Designing a minibinder against the archaeal protein MMALV_00410

The target was the archaeal UPF0147 protein MMALV_00410, or possibly one domain of it: MADKIKQIADAMDMLAEDTSVPRNIRKGATDAKARLLDTKDAMDVRCAGAINILDDLANDPNIPLQARTLIWQIISQLETVAKGN

The starting design was a minibinder of 63 residues: SSARRIAQMLEDLEQSLDQGDVDLARASKNVLLSFAPRASPEALERFRKLMERFGPAARRAAQ

A model of the two together, with the target as the first chain:
């Protein structure tokens, strides 16, 4: 589980650091990572919060195709983590 | 919602195939496979049809 959380956070960092991606989407990826790593909440709550942020980003009309695909990959991984515990 | 996400994933897969981007098309396909258990019959049929296009585009791009 801890290794999966790190992998997901690293993927969020890849999105947040991609300068080909609009600034608001990069900030949203940073926000999603912060939500995931907020240990004050249960893991399912943290995953759900991160997914909500990412889902909003995926709906942005300015999002590049490659970035939206990465978001879908991240959401799939978050759902696995939420379900697995 | 899952239905809206799956619809967008199908559009993304189609766009990546149209662009001939083999790596992106493969990533989009794998994402769809992970969501397939939640897909409607209509979405699964759409996915199946797109998978028929996937193979030729992937082979062309690999040459």
């Amino acid at each position: 589980m801890a290794d999966k959380i790190k992998q997901i956070a690293d993927a969020m960092d890849m999105l947040a650091e991609d300068t080909s991606v609009p600034r608001n989407i990069r900030k949203g990826a940073t926000d999603a990572k912060a939500r995931l790593l907020d240990t004050k909440d249960a893991m399912d709550v943290r995953c759900a919060g991160a997914i909500n942020i990412l889902d909003d980003l995926a709906n942005d009309p300015n999002i590049p195709l490659q970035a939206r695909t990465l978001i879908w990959q991240i959401i799939s991984q978050l759902e696995t983590v939420a379900k697995g515990n | 919602s899952s239905a809206r996400r799956i619809a967008q994933m199908l559009e993304d897969l189609e766009q990546s195939l149209d662009q001939g981007d083999v790596d992106l098309a493969r990533a989009s396909k794998n994402v769809l496979l992970s969501f397939a258990p939640r897909a409607s019959p209509e979405a699964l049929e759409r996915f199946r049809k797109l998978m028929e296009r996937f193979g030729p585009a992937a082979r062309r791009a690999a040459q």

The site was a helical surface of the target, with Trp72 in the middle, Leu65, Gln66, Arg68 and Thr69 toward one end, and the acidic Asp55 and Glu79 toward the other. From the binder's first helix, Arg5 reached those two acids, Asp12 paired with Arg68, and Gln8 and Met9 lay against Trp72. Its second helix contributed Leu24, Val31, Ser34, Phe35 and Arg38.

Each mutant was made from the working design, meaning the best sequence so far, and compared with it. All the structures, and every verdict on whether a change helped, hurt or preserved binding, were computed rather than measured.

Due to Ser16Arg, the predicted interaction was badly undermined. Ser16, on the binder's first helix, had only grazed the target's Leu65, and with arginine there the binder had no reliable placement. A long, charged side chain may have been hard to fit beside that leucine, although so faint a contact hardly explained so large a loss.

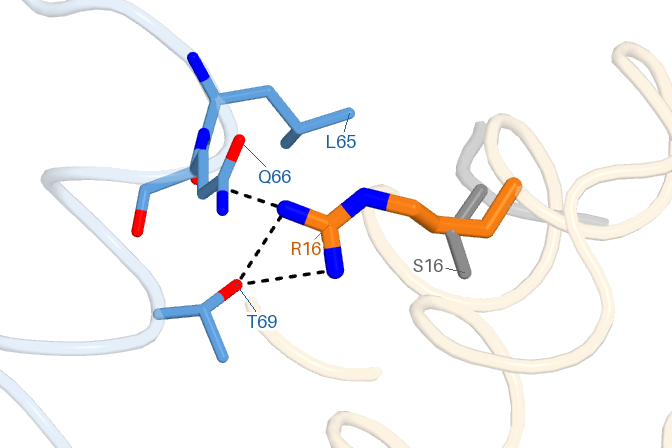
Ser16Arg is shown near target Leu65, Gln66 and Thr69, with the old side chain in gray, the new one in orange and the target's residues in blue. The close-ups each come from a single predicted structure, whose polar contacts are dashed; some don't hold up in repeat predictions, and the text doesn't count them.

Binding after Leu24Thr was predicted to be weaker. Leu24, on the binder's second helix, had rested against the target's Leu65, Gln66 and Thr69, and threonine kept only the first two. Hydrogen bonds appeared from binder Asp21 to Gln66 and from binder Ser28 to Thr69, but they apparently did not make up for the smaller hydrophobic surface.

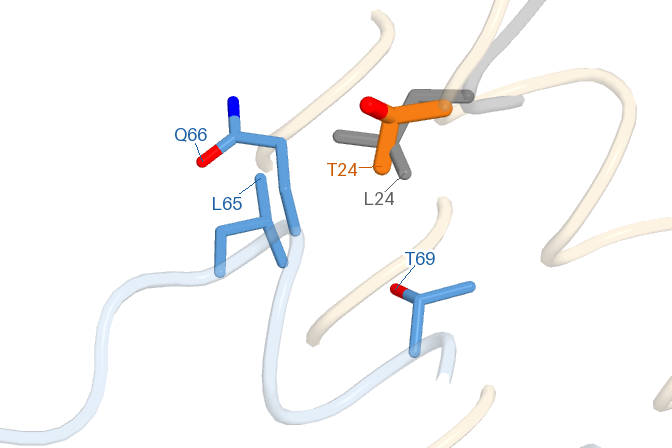
Leu24Thr is shown with target Leu65, Gln66 and Thr69.

The Gln15Phe + Leu24Tyr + Ser34Gln mutant, honestly, looked like a long step backward in the prediction. The binder's Gln15 and Leu24 had both touched target Leu65, and its Ser34 had hydrogen-bonded to target Ser76, but now no convincing complex emerged. Two aromatic rings might have crowded Leu65, though no single change could be blamed.

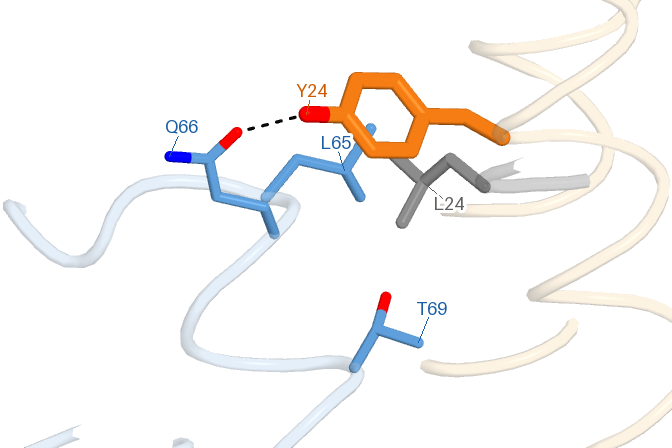
Leu24Tyr is shown with target Leu65, Gln66 and Thr69.

Following Arg5Tyr + Asp12Glu + Gln15Glu, the complex was predicted to be far less stable, and its arrangement became uncertain. Tyrosine could not reproduce the salt bridges from binder Arg5 to target Asp55 and Glu79. Glutamate kept the charge of binder Asp12, but its extra length may have spoiled the fit among the target's Leu65, Arg68 and Trp72. The third change put an acid beside Leu65, and this mutant alone could not separate the effects.

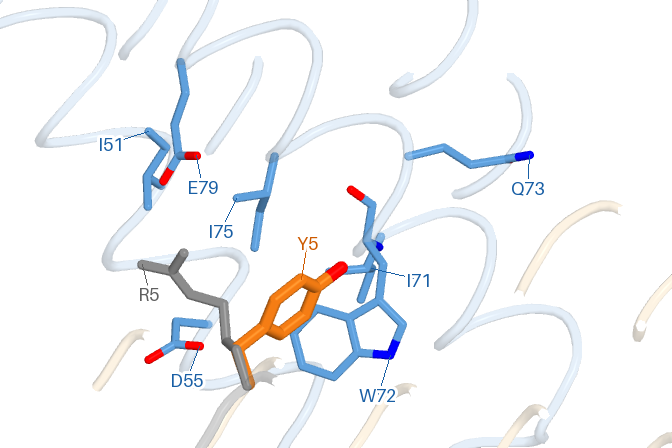
Arg5Tyr is laid onto the earlier design's pose, near target Asp55, Trp72 and Glu79.

The sequence containing Gln15Glu alone was predicted to bind about as tightly as before. Glutamate leaned on target Leu65 just as glutamine had, so the contact seemed indifferent to the added charge. That pointed to binder position 5 or 12, or both, as the likelier trouble in the previous mutant. The working design kept Gln15.

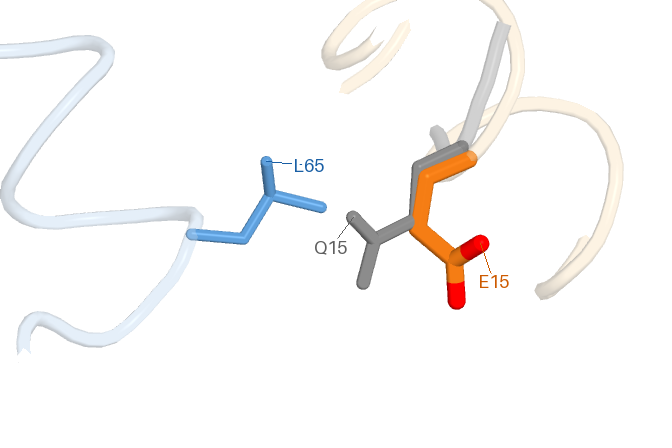
Gln15Glu is shown beside target Leu65.

For Asp12Ala, the computed verdict was a large regression from the working design. The binder's aspartate had touched the target's Leu65, formed a salt bridge with Arg68 and accepted a hydrogen bond from Trp72. Alanine could offer neither polar interaction, which was probably why the binder no longer settled into a clear position.

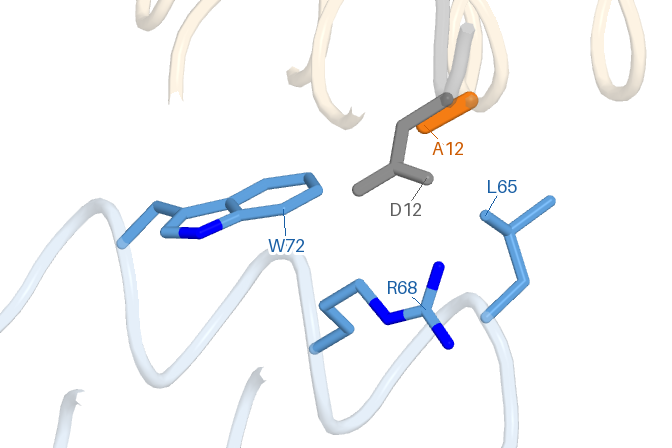
Asp12Ala is shown with target Leu65, Arg68 and Trp72.

Due to Arg5Ala + Gln8Glu + Gln15Tyr, the modelled interaction was severely weakened, leaving no trustworthy structure. Alanine removed the binder's charge pairing with target Asp55 and Glu79. Glutamate added an acid where Gln8 had lain on target Arg68 and Trp72, and tyrosine added bulk by target Leu65. Losing the arginine was a plausible cause, but it was not tested separately here.

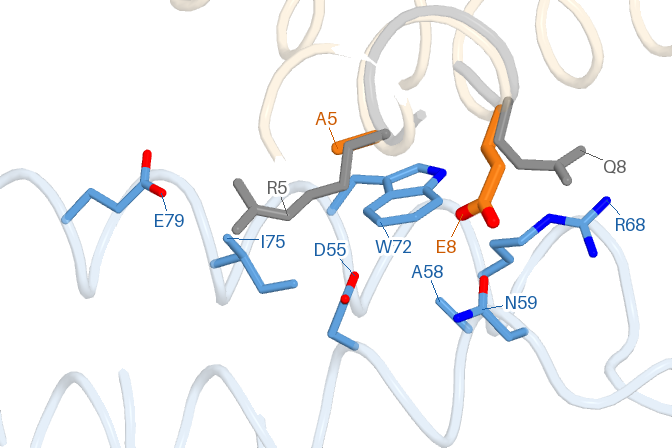
Arg5Ala + Gln8Glu is laid onto the earlier design's pose, near target Asp55, Arg68, Trp72 and Glu79.

Predicted binding after Arg38Gln was stronger. Arg38, on the binder's second helix, had made a salt bridge with target Glu79, whereas glutamine scarcely reached it. The hydrogen bond from binder Asp12 to target Trp72 disappeared too, so the contacts did not explain the gain. Perhaps a second arginine was unhelpful where binder Arg5 already served Glu79. Gln38 entered the working design.

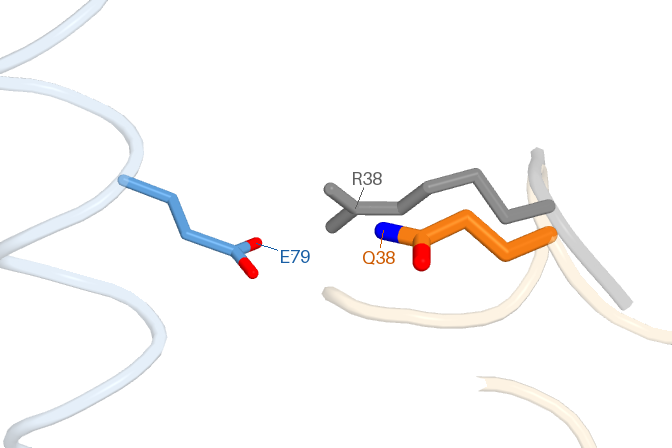
Arg38Gln is shown beside target Glu79.

The Arg5Leu + Gln15Arg + Ala27Glu mutant frankly looked like a major setback, with no dependable binding mode predicted. Leucine could in principle have covered target Trp72, but could not pair with the acids as Arg5 had. The other changes put charges where binder Gln15 had met target Leu65 and where binder Ala27 had skimmed target Thr69 and Gln73. Any of the three could have contributed.

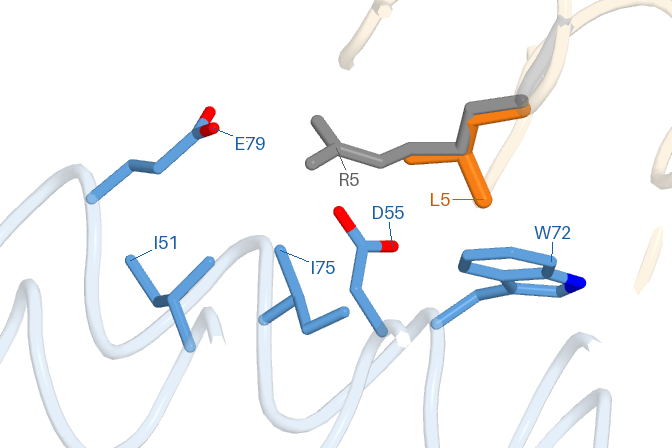
Arg5Leu is laid onto the earlier design's pose, near target Asp55, Trp72 and Glu79.

Following Arg5Phe, the modelled complex was much less stable and had no well-defined geometry. Here binder position 5 was changed by itself. A phenyl ring is a reasonable neighbour for a tryptophan, but arginine had both lain against target Trp72 and carried a positive charge to Asp55 and Glu79. The inference was that bulk could not replace that charge, which also fitted the mutants carrying tyrosine, alanine and leucine there.

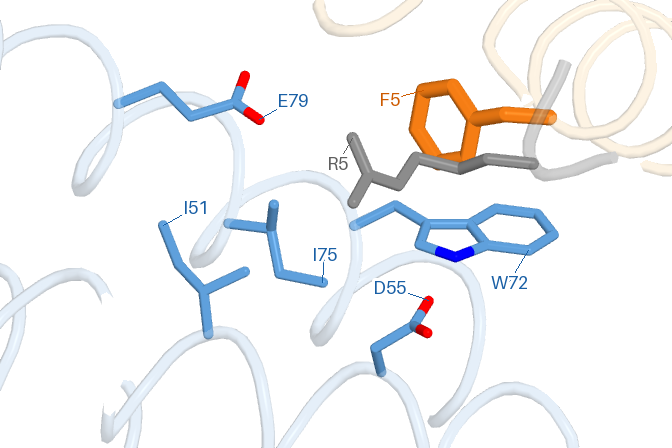
Arg5Phe is shown with target Ile51, Asp55, Trp72, Ile75 and Glu79.

The sequence containing Asp23Glu was expected to hold the target with essentially unchanged tightness. Neither acid at this position on the binder's second helix made a lasting contact with the target, and the charge was conserved. Asp23 stayed.

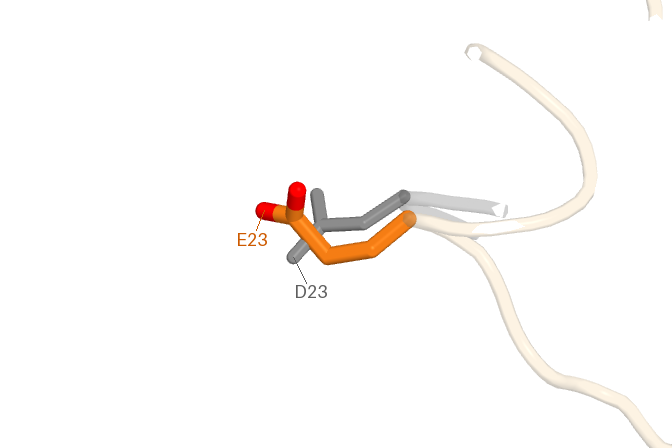
Asp23Glu is shown with no target residue close enough to be drawn.

For Ala27Pro + Pro37Lys + Gly55Arg, the prediction was an improvement on the working design. Pro27 only brushed target Thr69 and Gln73, as alanine had, and binder positions 37 and 55 had no persistent contact before or after. Elsewhere, binder Val31 gained contact with target Thr69 and binder Phe35 with target Trp72, while binder Ser34 lost its hydrogen bond to target Ser76.

Proline and glycine strongly influence helix shape, so relocating a proline in the second helix and replacing a glycine in the third may have adjusted how the binder sat. No one change could take the credit, and all three were carried forward.

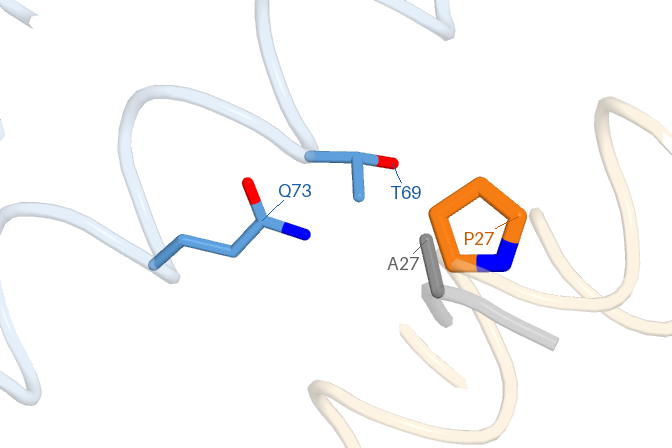
Ala27Pro is shown with target Thr69 and Gln73.

Due to Met9Leu, the computed interaction was greatly undermined, and the binder could not be placed with any certainty. Met9, on its first helix, had pressed against target Trp72. Leucine is similarly hydrophobic but shorter and branched, which suggested that this spot depended on methionine's reach and flexibility.

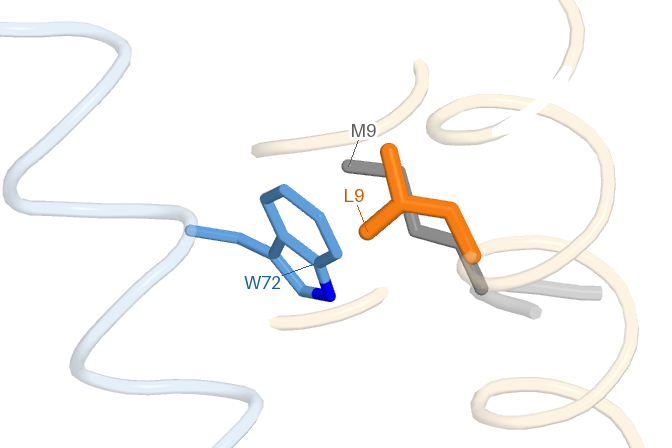
Met9Leu is shown beside target Trp72.

Binding after Ser28Val came out stronger in the prediction. Like serine, valine on the binder's second helix made only glancing contact with target Leu65 and Thr69, and binder Val31 lost its contact with Thr69. The contacts therefore offered little explanation, although a small nonpolar group may have suited the neighbourhood of Leu65 better than a hydroxyl. Val28 joined the working design.

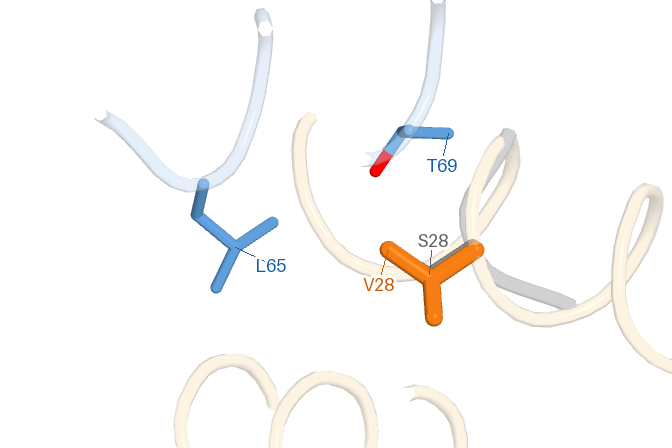
Ser28Val is shown with target Leu65 and Thr69.

The Val28His mutant, honestly, looked like a big step backward in predicted binding. Yet histidine engaged the target more than valine had, resting on Leu65 and hydrogen-bonding to Thr69. Fitting a larger, polar ring there may have cost more than those contacts returned. As with Leu24Thr, a new hydrogen bond was no guarantee of a better design, and Val28 was retained.

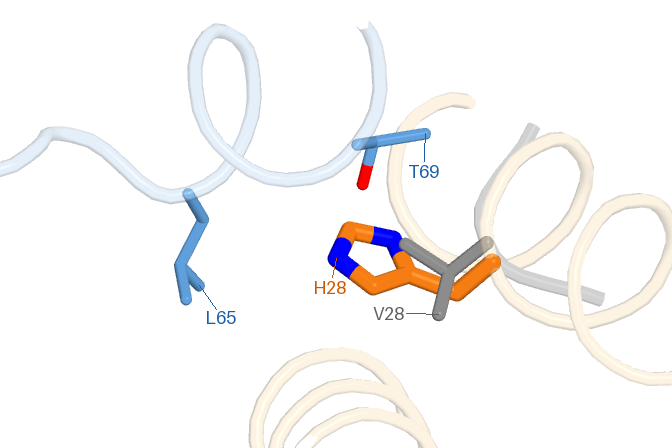
Val28His is shown with target Leu65 and Thr69.

Following Arg5Gly + Asp12Ile + Gln15Met, the complex was computed to be far less stable, with no credible bound arrangement. Binder Gln15 had by then no regular contact with the target. The other two changes removed the salt bridges to target Asp55, Glu79 and Arg68 and replaced side chains that lay on Trp72. The loss agreed with the single changes at binder positions 5 and 12, although their shares here were unknown.

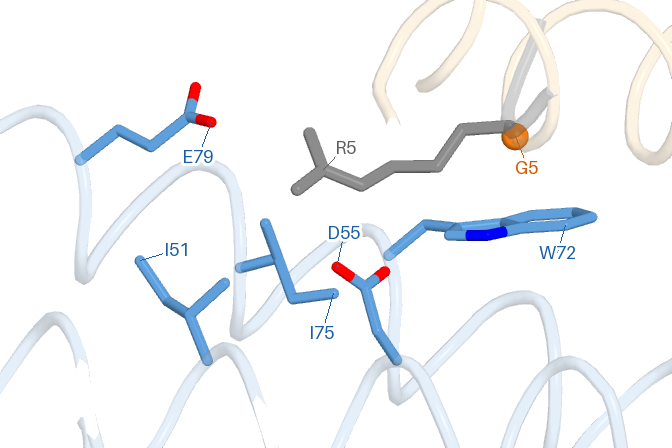
Arg5Gly is laid onto the earlier design's pose, near target Asp55, Trp72 and Glu79.

The best design overall carried Ala27Pro + Ser28Val + Pro37Lys + Arg38Gln + Gly55Arg. It was predicted to be far better than the start, and its interface was modelled with confidence.

Its sequence was: SSARRIAQMLEDLEQSLDQGDVDLARPVKNVLLSFAKQASPEALERFRKLMERFRPAARRAAQ

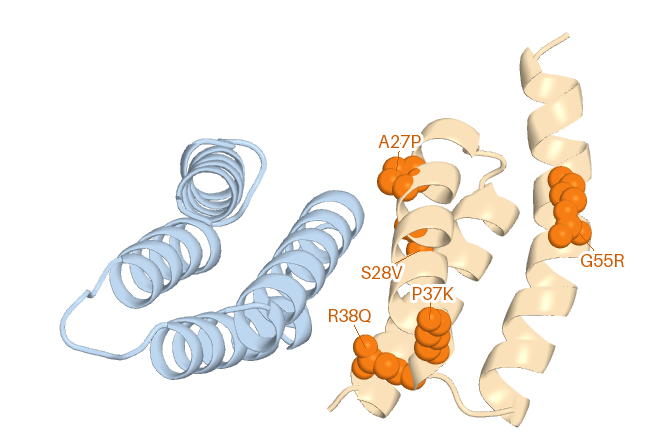
The whole final complex is shown with the target in pale blue, the binder in pale orange and the side chains that differ from the start as orange spheres.

So what did this target want from a binder? The predictions favored close packing around its Trp72, flanked by matching charges. On the binder's first helix, that meant arginine at position 5 for target Asp55 and Glu79, flexible methionine at 9 for Trp72, and aspartate at 12 for Arg68. On the second helix, they favored leucine at 24 against target Leu65 and Gln66, a small nonpolar valine at 28, and neutral glutamine over arginine at 38. The binder's Gln8, Val31 and Phe35 completed the cover of Trp72 but were never varied individually, and its Pro27, Lys37 and Arg55 were supported only as a set.

The predictions argued against removing the charge at binder position 5 or 12, putting a branched leucine at 9, shrinking 24 to threonine, or placing arginine at 16 or histidine at 28 near target Leu65. They favored keeping the central contacts intact and adjusting the residues around them, where an extra salt bridge or hydrogen bond did not by itself make a better design.